The target is a dual specificity phosphatase catalytic domain-containing protein from Planctomycetaceae: MREIIPQTLWIGNARDARDVKGVLDLGISAIIDLAMEEPPITFPREIVYCRLPLIDGEENHPPVLQTAIETLMRFIQVEEPTLVACSGGMSRSPAIVAAALSKINAISFDQTIKQIAATGPCDVAPGLWNEIQALLELNK

The starting binder is a nanobody, numbered sequentially rather than by an antibody scheme: QLQLVESGGGLVQAGGSMRLSCAASGSIRLSPMGWHRQAPGKQRELVAAIGLLYTKYDDSVKGRFTISRDNTKNTVYLQMNSLKVEDTAVYYCARLAWASGDVDYWGQGTQVTVSS

In silico complex, binder last:
């Protein structure tokens, strides 16, 4: 698990998200769970758990992609400490984080992916990359 | 209403260094912030910006200037090294609006004068 914005935003894999004690010890209070192939997680009642499952590749439902991006933007805006997790922590999580930060900062998705890749493992599936890029262009 | 107060400006010899500070009256932790400058008779231009997980620099200052922030002090910094006469300007701190990148708050400015 890696901290992208201090005290505010983390990227993690399925193991990180399932380490409920570790999540709570970091002060994380919201989880965006993107892993289609992973079973849902049980958290204490006070934790905001959002399961928005994505395919690691193309043919994702555009409304689910958009909802994941917008939900993360809202959590950052209200300073909700959030973990964004997928199965490997290398494709879907970095892509959704990059899309949200790209919109907040008014900079390109490509530039934001590059910045996230400098913080650790990042290998966004090309189909997912293209679908998110197209979604961001439509919403300009 | 957010207030931004710049300090650290003054006179410096070419090749020298200077650090500008911008103290904010409220939290800037999750706000994109920028330094702009205005030379006499010219338009105000972006020099550097710091956002959520990014920094950006005008080509004329890359490698010489560094933008940073200390969120515990609600302060943004501009470290200026290898200063040139053409860096002479009034430097303004700015807060950038989410998503648009437009400036929604300006500081009062601090004069930087680089002598040869």
């Amino acid at each position: 698990m890696r901290e992208i914005i201090p005290q505010t935003l983390w990227i993690g894999n399925a193991r990180d998200a399932r380490d409920v004690k570790g999540v709570l010890d970091l002060g994380i209070s919201a989880i965006i769970d993107l892993a289609m192939e992973e079973p849902p997680i049980t958290f204490p009642r006070e934790i905001v758990y959002c399961r928005l499952p994505l395919i690691d590749g193309e043919e994702n439902h555009p409304p689910v992609l958009q909802t994941a991006i917008e939900t993360l933007m809202r959590f950052i805006q209200v300073e909700e400490p959030t973990l964004v997790a997928c199965s490997g922590g290398m494709s879907r999580s970095p892509a959704i984080v990059a899309a949200a930060l790209s919109k907040i900062n008014a900079i390109s998705f490509d530039q934001t992916i590059k910045q996230i890749a400098a913080t650790g493992p990042c290998d966004v599936a090309p189909g997912l990359w293209n679908e998110i890029q197209a979604l961001l262009e439509l919403n300009k | 209403q957010l207030q931004l107060v710049e300090s650290g400006g003054g006179l410096v010899q070419a090749g020298g260094s200077m650090r500008l500070s911008c103290a904010a009256s409220g939290s800037i932790r999750l706000s994109p912030m920028g330094w702009h400058r205005q030379a006499p008779g010219k338009q105000r231009e972006l020099v550097a910006a710091i956002g959520l997980l990014y920094t950006k620099y005008d080509d004329s200052v890359k490698g010489r200037f560094t933008i940073s922030r200390d969120n515990t002090k609600n302060t943004v910094y501009l470290q200026m090294n290898s200063l040139k006469v053409e860096d002479t300007a009034v430097y303004y701190c700015a807060r950038l609006a989410w998503a648009s990148g437009d400036v929604d708050y300006w500081g009062q400015g601090t004069q930087v004068t680089v002598s040869s």

The site is a largely helical, hydrophobic patch with polar edges. The binder's CDR1 sets Arg29 and Leu30 beside target Glu79. From CDR2, Leu52, Leu53 and Tyr54 cover the surface around target Leu101 and Ile107, while Trp98 and Ala99 of CDR3 meet target Ile104. All structures and binding changes here are computed, not measured.

The first mutant changes tyrosine 54 to asparagine, and predicted affinity worsens sharply. The tyrosine lies against target Asn105 and Ile107, whereas the mutant has no reliably modelled pose. A short amide probably cannot replace the ring's broad surface.

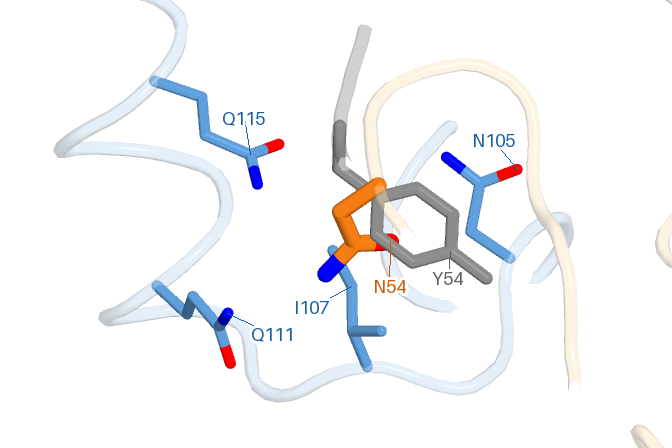
Tyrosine 54 to asparagine near target Asn105 and Ile107, with the old side chain gray, the new one orange and target residues blue. In every panel, a dashed line is a polar contact in that particular model; only those that persist from model to model count as bonds in the text.

Tryptophan 98 to leucine, set against the parent sequence, leaves the parent far ahead in predicted binding. The indole spans target Ile76, Gln77 and Ile104, and without it no convincing complex emerges. Leucine is hydrophobic too, but seems too small to bridge them.

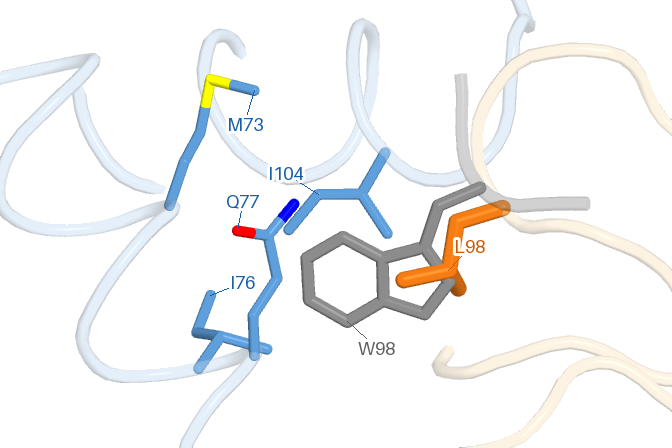
Tryptophan 98 to leucine beside target Ile76, Gln77 and Ile104.

Glycine 101 to serine brings a predicted gain in complex formation. Either residue at this CDR3 position only grazes target Ala106, so contacts do not explain it, though serine may restrain the loop. This mutant becomes the parent sequence.

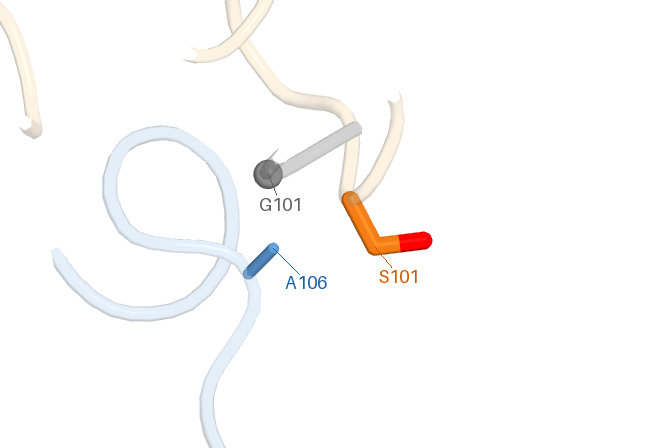
Glycine 101 to serine beside target Ala106.

With lysine 56 to asparagine and leucine 96 to tyrosine together, predicted affinity improves. Neither position, in CDR2 and CDR3 respectively, touches the target consistently before or after, but binder Leu53 now reaches target Thr119. The effect may be indirect, and cannot be assigned to either mutation alone. Both are carried forward.

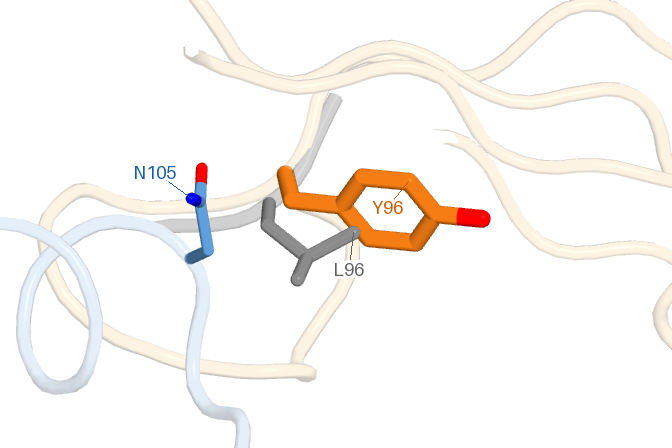
Leucine 96 to tyrosine, shown with target Asn105.

Comparing leucine 52 to glutamine with this updated parent gives the parent a large predicted advantage. Leucine nestles among target Ile5, Leu101 and Ile104 and makes a backbone hydrogen bond to Asn105. Glutamine keeps only the Ile5 contact, suggesting that an amide suits this greasy surface poorly. Binder Leu30 also loses target Thr8, and binder Leu53 loses target Thr119.

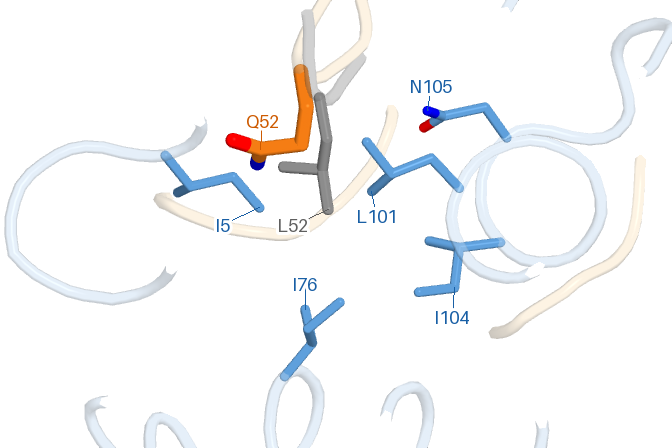
Leucine 52 to glutamine among target Ile5, Leu101 and Ile104.

Leucine 53 to isoleucine means a loss for modelled complex formation. The side chain still meets target Leu101 and Gln115 but gives up Ile116 and Thr119. Branching nearer the backbone probably changes where it can reach.

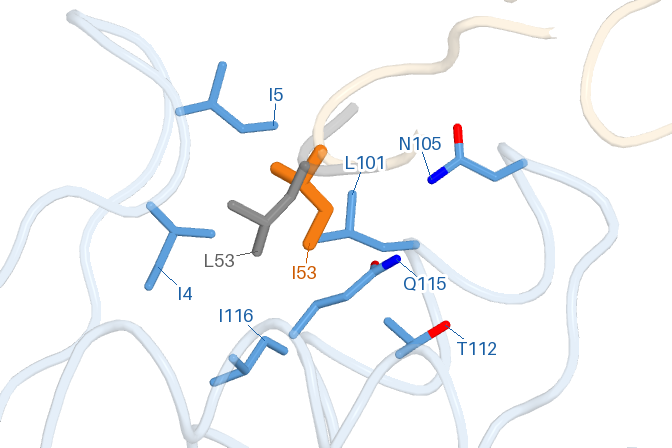
Leucine 53 to isoleucine near target Leu101, Gln115 and Ile116.

Pairing leucine 52 to phenylalanine with tyrosine 54 to isoleucine greatly weakens predicted affinity. Phenylalanine retains the leucine's contacts, while isoleucine trades target Asn105 for Thr112. Farther off, binder Leu30 leaves target Thr8 and Ile76, and binder Trp98 leaves target Met73. The nanobody may sit differently, through either mutation or both.

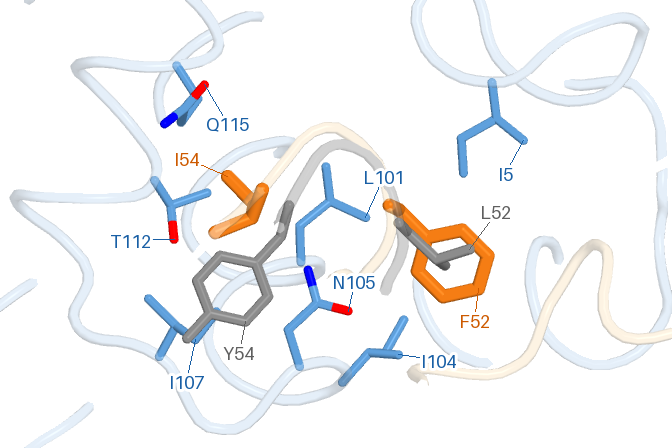
Leucine 52 to phenylalanine and tyrosine 54 to isoleucine near target Leu101, Asn105, Ile107 and Thr112.

Leucine 52 to asparagine trails the parent badly in predicted binding. Where leucine lodges against target Ile5, Leu101 and Ile104, this mutant cannot be placed with confidence. As with glutamine, the likely trouble is a polar group facing hydrocarbon.

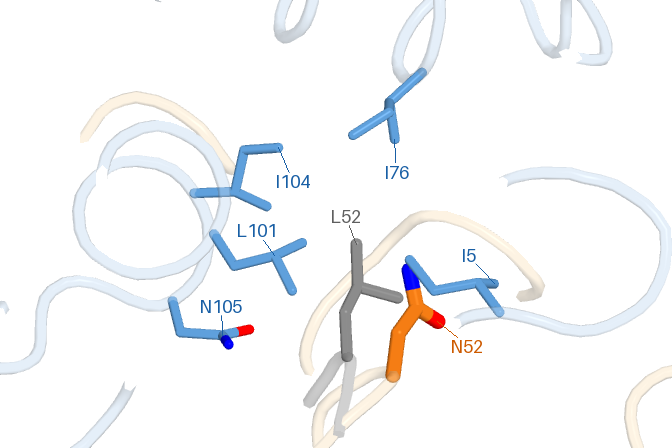
Leucine 52 to asparagine, overlaid on the parent's pose, among target Ile5, Leu101 and Ile104.

Tyrosine 54 to phenylalanine plus tryptophan 98 to leucine produces a heavy predicted loss in complex formation. The parent's tyrosine now covers target Asn105, Ile107 and Gln115, and its tryptophan covers Met73, Ile76, Gln77 and Ile104; the mutant's pose is uncertain. Leu98 is already very costly alone, so we learn little about the tyrosine's hydroxyl.

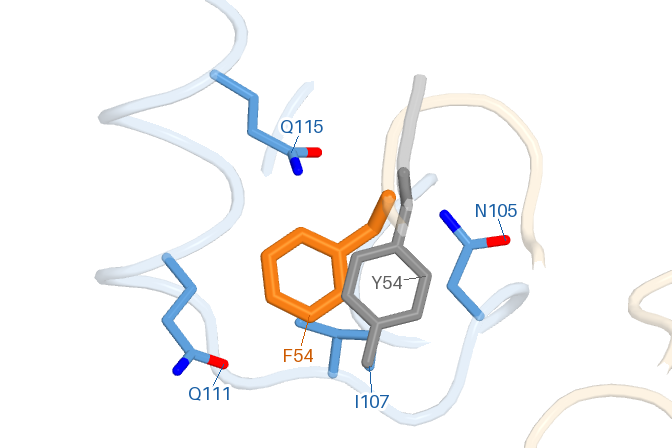
Tyrosine 54 to phenylalanine beside target Asn105, Ile107 and Gln115.

On changing tryptophan 98 to tyrosine, predicted affinity falls. The phenol stays against target Met73, Gln77 and Ile104 and adds a hydrogen bond to the Met73 backbone, but misses Ile76. The new bond apparently does not repay the lost coverage.

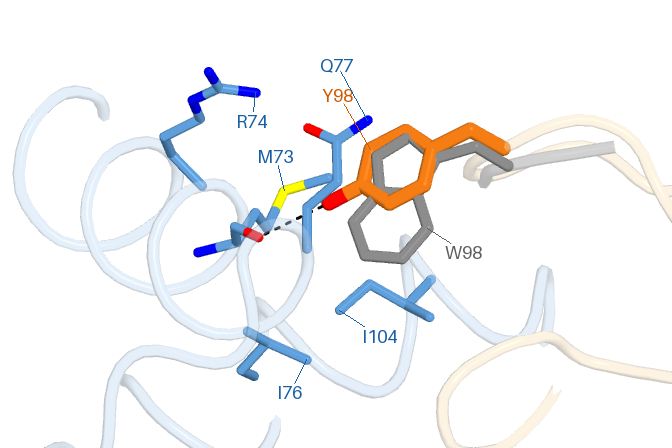
Tryptophan 98 to tyrosine near target Met73, Ile76, Gln77 and Ile104.

Between arginine 29 to phenylalanine and the parent sequence, predicted binding strongly favors the parent. Arginine forms a salt bridge with target Glu79 and hydrogen bonds to Thr8 and the Pro6 backbone. Phenylalanine's ring can supply none of these, which may be why no dependable pose results.

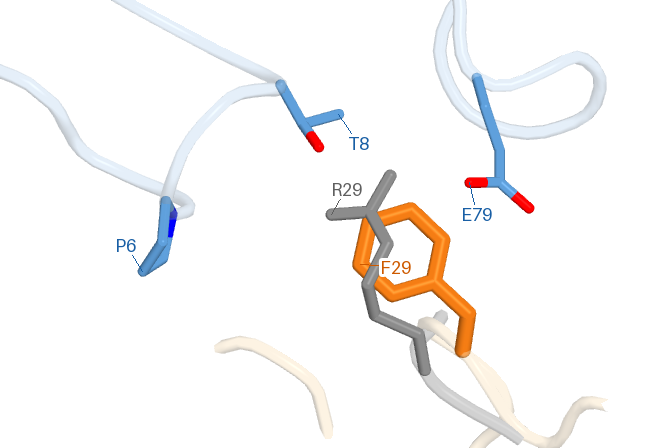
Arginine 29 to phenylalanine, overlaid on the parent's pose, beside target Pro6, Thr8 and Glu79.

Alanine 99 to tyrosine costs a great deal in modelled complex formation. Alanine just brushes target Met73, Lys103 and Ile104, and the mutant finds no clear docking position. There may be no room for a ring here.

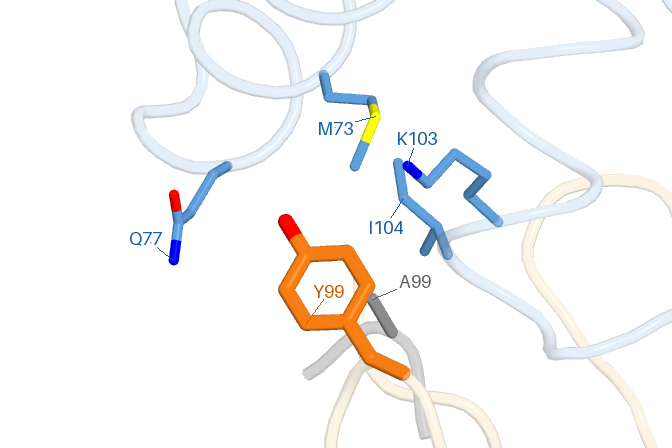
Alanine 99 to tyrosine near target Met73, Lys103 and Ile104.

Combining leucine 53 to isoleucine with tryptophan 98 to glutamate lowers predicted affinity steeply. The parent's packing around target Leu101 and Ile76 gives way to an uncertain pose. Ile53 alone does less harm, so putting a charge in the indole's largely nonpolar seat probably adds to the damage.

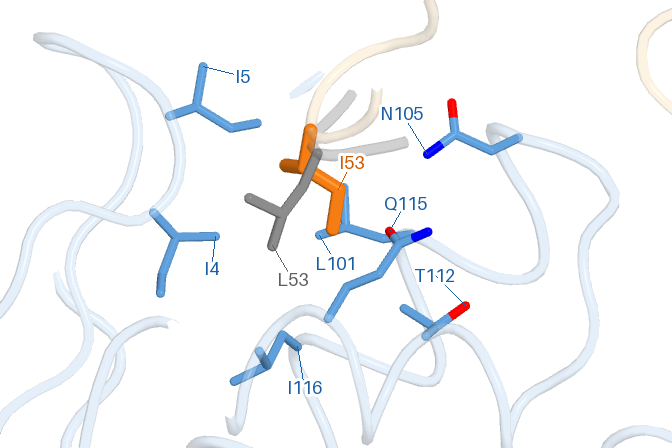
Leucine 53 to isoleucine, shown with target Leu101, Gln115 and Ile116.

Alanine 99 to leucine falls far behind the parent in expected binding. Alanine's light touch on target Met73, Lys103 and Ile104 is again replaced by a complex too uncertain to interpret. Aliphatic and aromatic replacements fare alike, pointing to size as the problem.

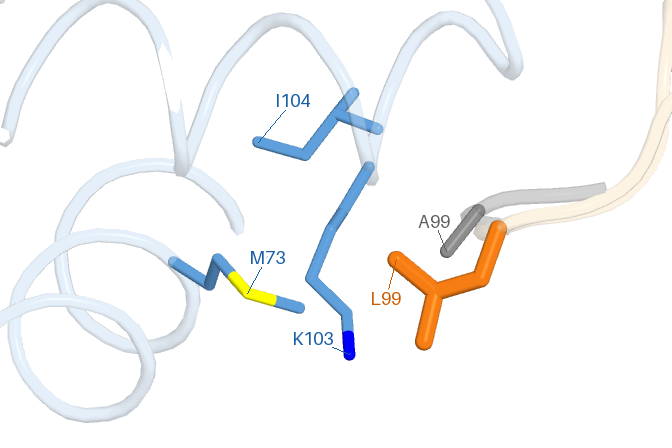
Alanine 99 to leucine beside target Met73, Lys103 and Ile104.

For tyrosine 54 to tryptophan, the computed consequence is a large loss in complex formation. The indole keeps target Asn105, Ile107 and Gln115, yet binder Leu30 and Leu53 part from target Thr8 and Thr119, respectively. Accommodating the bigger ring may shift the rest of the interface.

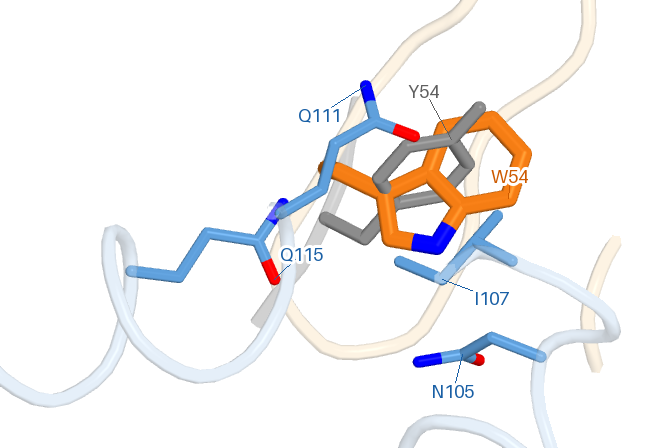
Tyrosine 54 to tryptophan near target Asn105, Ile107 and Gln115.

With proline 32 to valine, predicted affinity rises. Proline in CDR1 rests against target Ile104, whereas valine only skims Ile104 and Asn105. These contacts do not account for the gain; perhaps releasing proline's backbone constraint lets the loop settle. The mutation joins the parent sequence.

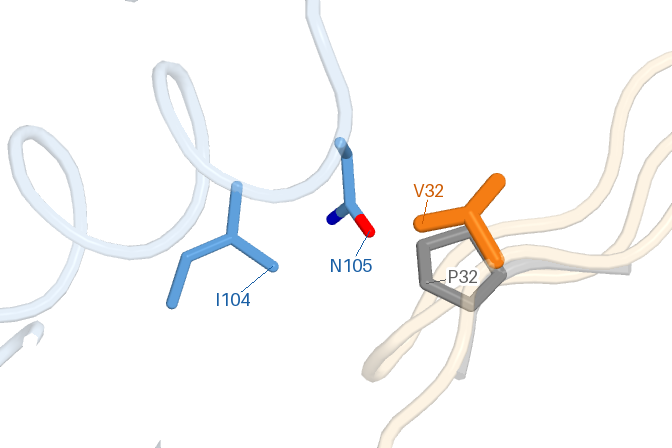
Proline 32 to valine beside target Ile104 and Asn105.

Serine 100 to threonine roughly ties with that parent in predicted binding. Serine in CDR3 lightly touches target Lys103, Ile104 and Ala106, and threonine drops only Ile104. Such glancing contact seems to matter little, and the serine stays.

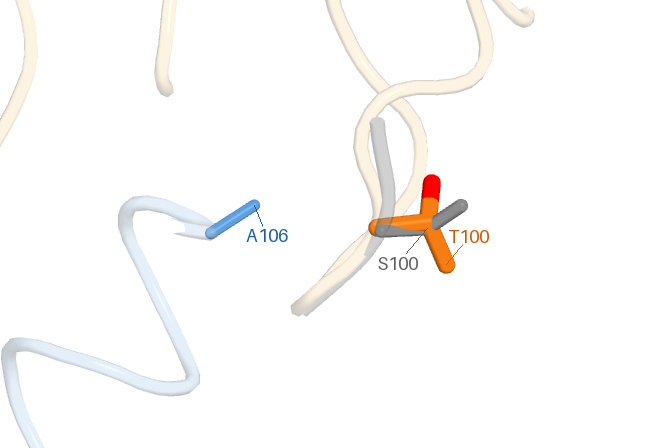
Serine 100 to threonine beside target Ala106.

The best design overall carries proline 32 to valine, lysine 56 to asparagine, leucine 96 to tyrosine and glycine 101 to serine, and is predicted to bind far better than the start: QLQLVESGGGLVQAGGSMRLSCAASGSIRLSVMGWHRQAPGKQRELVAAIGLLYTNYDDSVKGRFTISRDNTKNTVYLQMNSLKVEDTAVYYCARYAWASSDVDYWGQGTQVTVSS

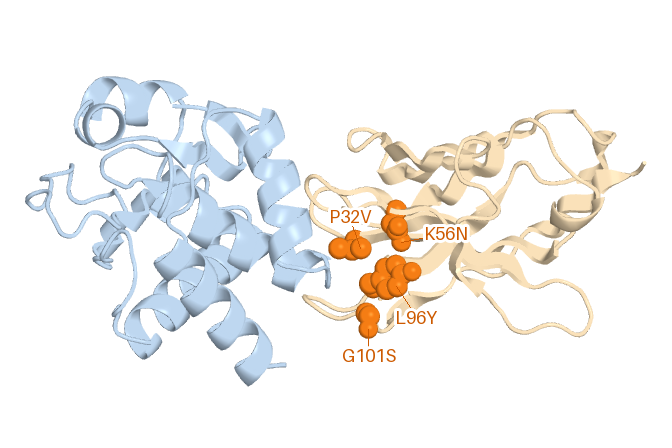
The final complex, with the target pale blue, the binder pale orange and side chains that differ from the start as orange spheres.

Against this target, the predictions favor closely fitted hydrophobic side chains with a charged anchor at the edge. That anchor is binder Arg29, engaging target Pro6, Thr8 and Glu79, with binder Leu30 alongside on target Thr8, Ile76 and Glu79. Leucine is preferred at binder position 52, against target Ile5, Leu101 and Ile104, and at 53, which ends up against target Gln115 and Thr119. The binder's aromatics are specific: tyrosine at 54 for target Asn105, Ile107 and Gln115, and tryptophan at 98 to span target Met73, Ile76, Gln77 and Ile104.

In the binder, the predictions argue against a nonpolar ring at 29, amides at 52, isoleucine at 53, a short amide or larger ring at 54, smaller or acidic residues at 98, and bulk at 99. They favor keeping the main contact residues and varying nearby loop positions, where all the computed gains arise.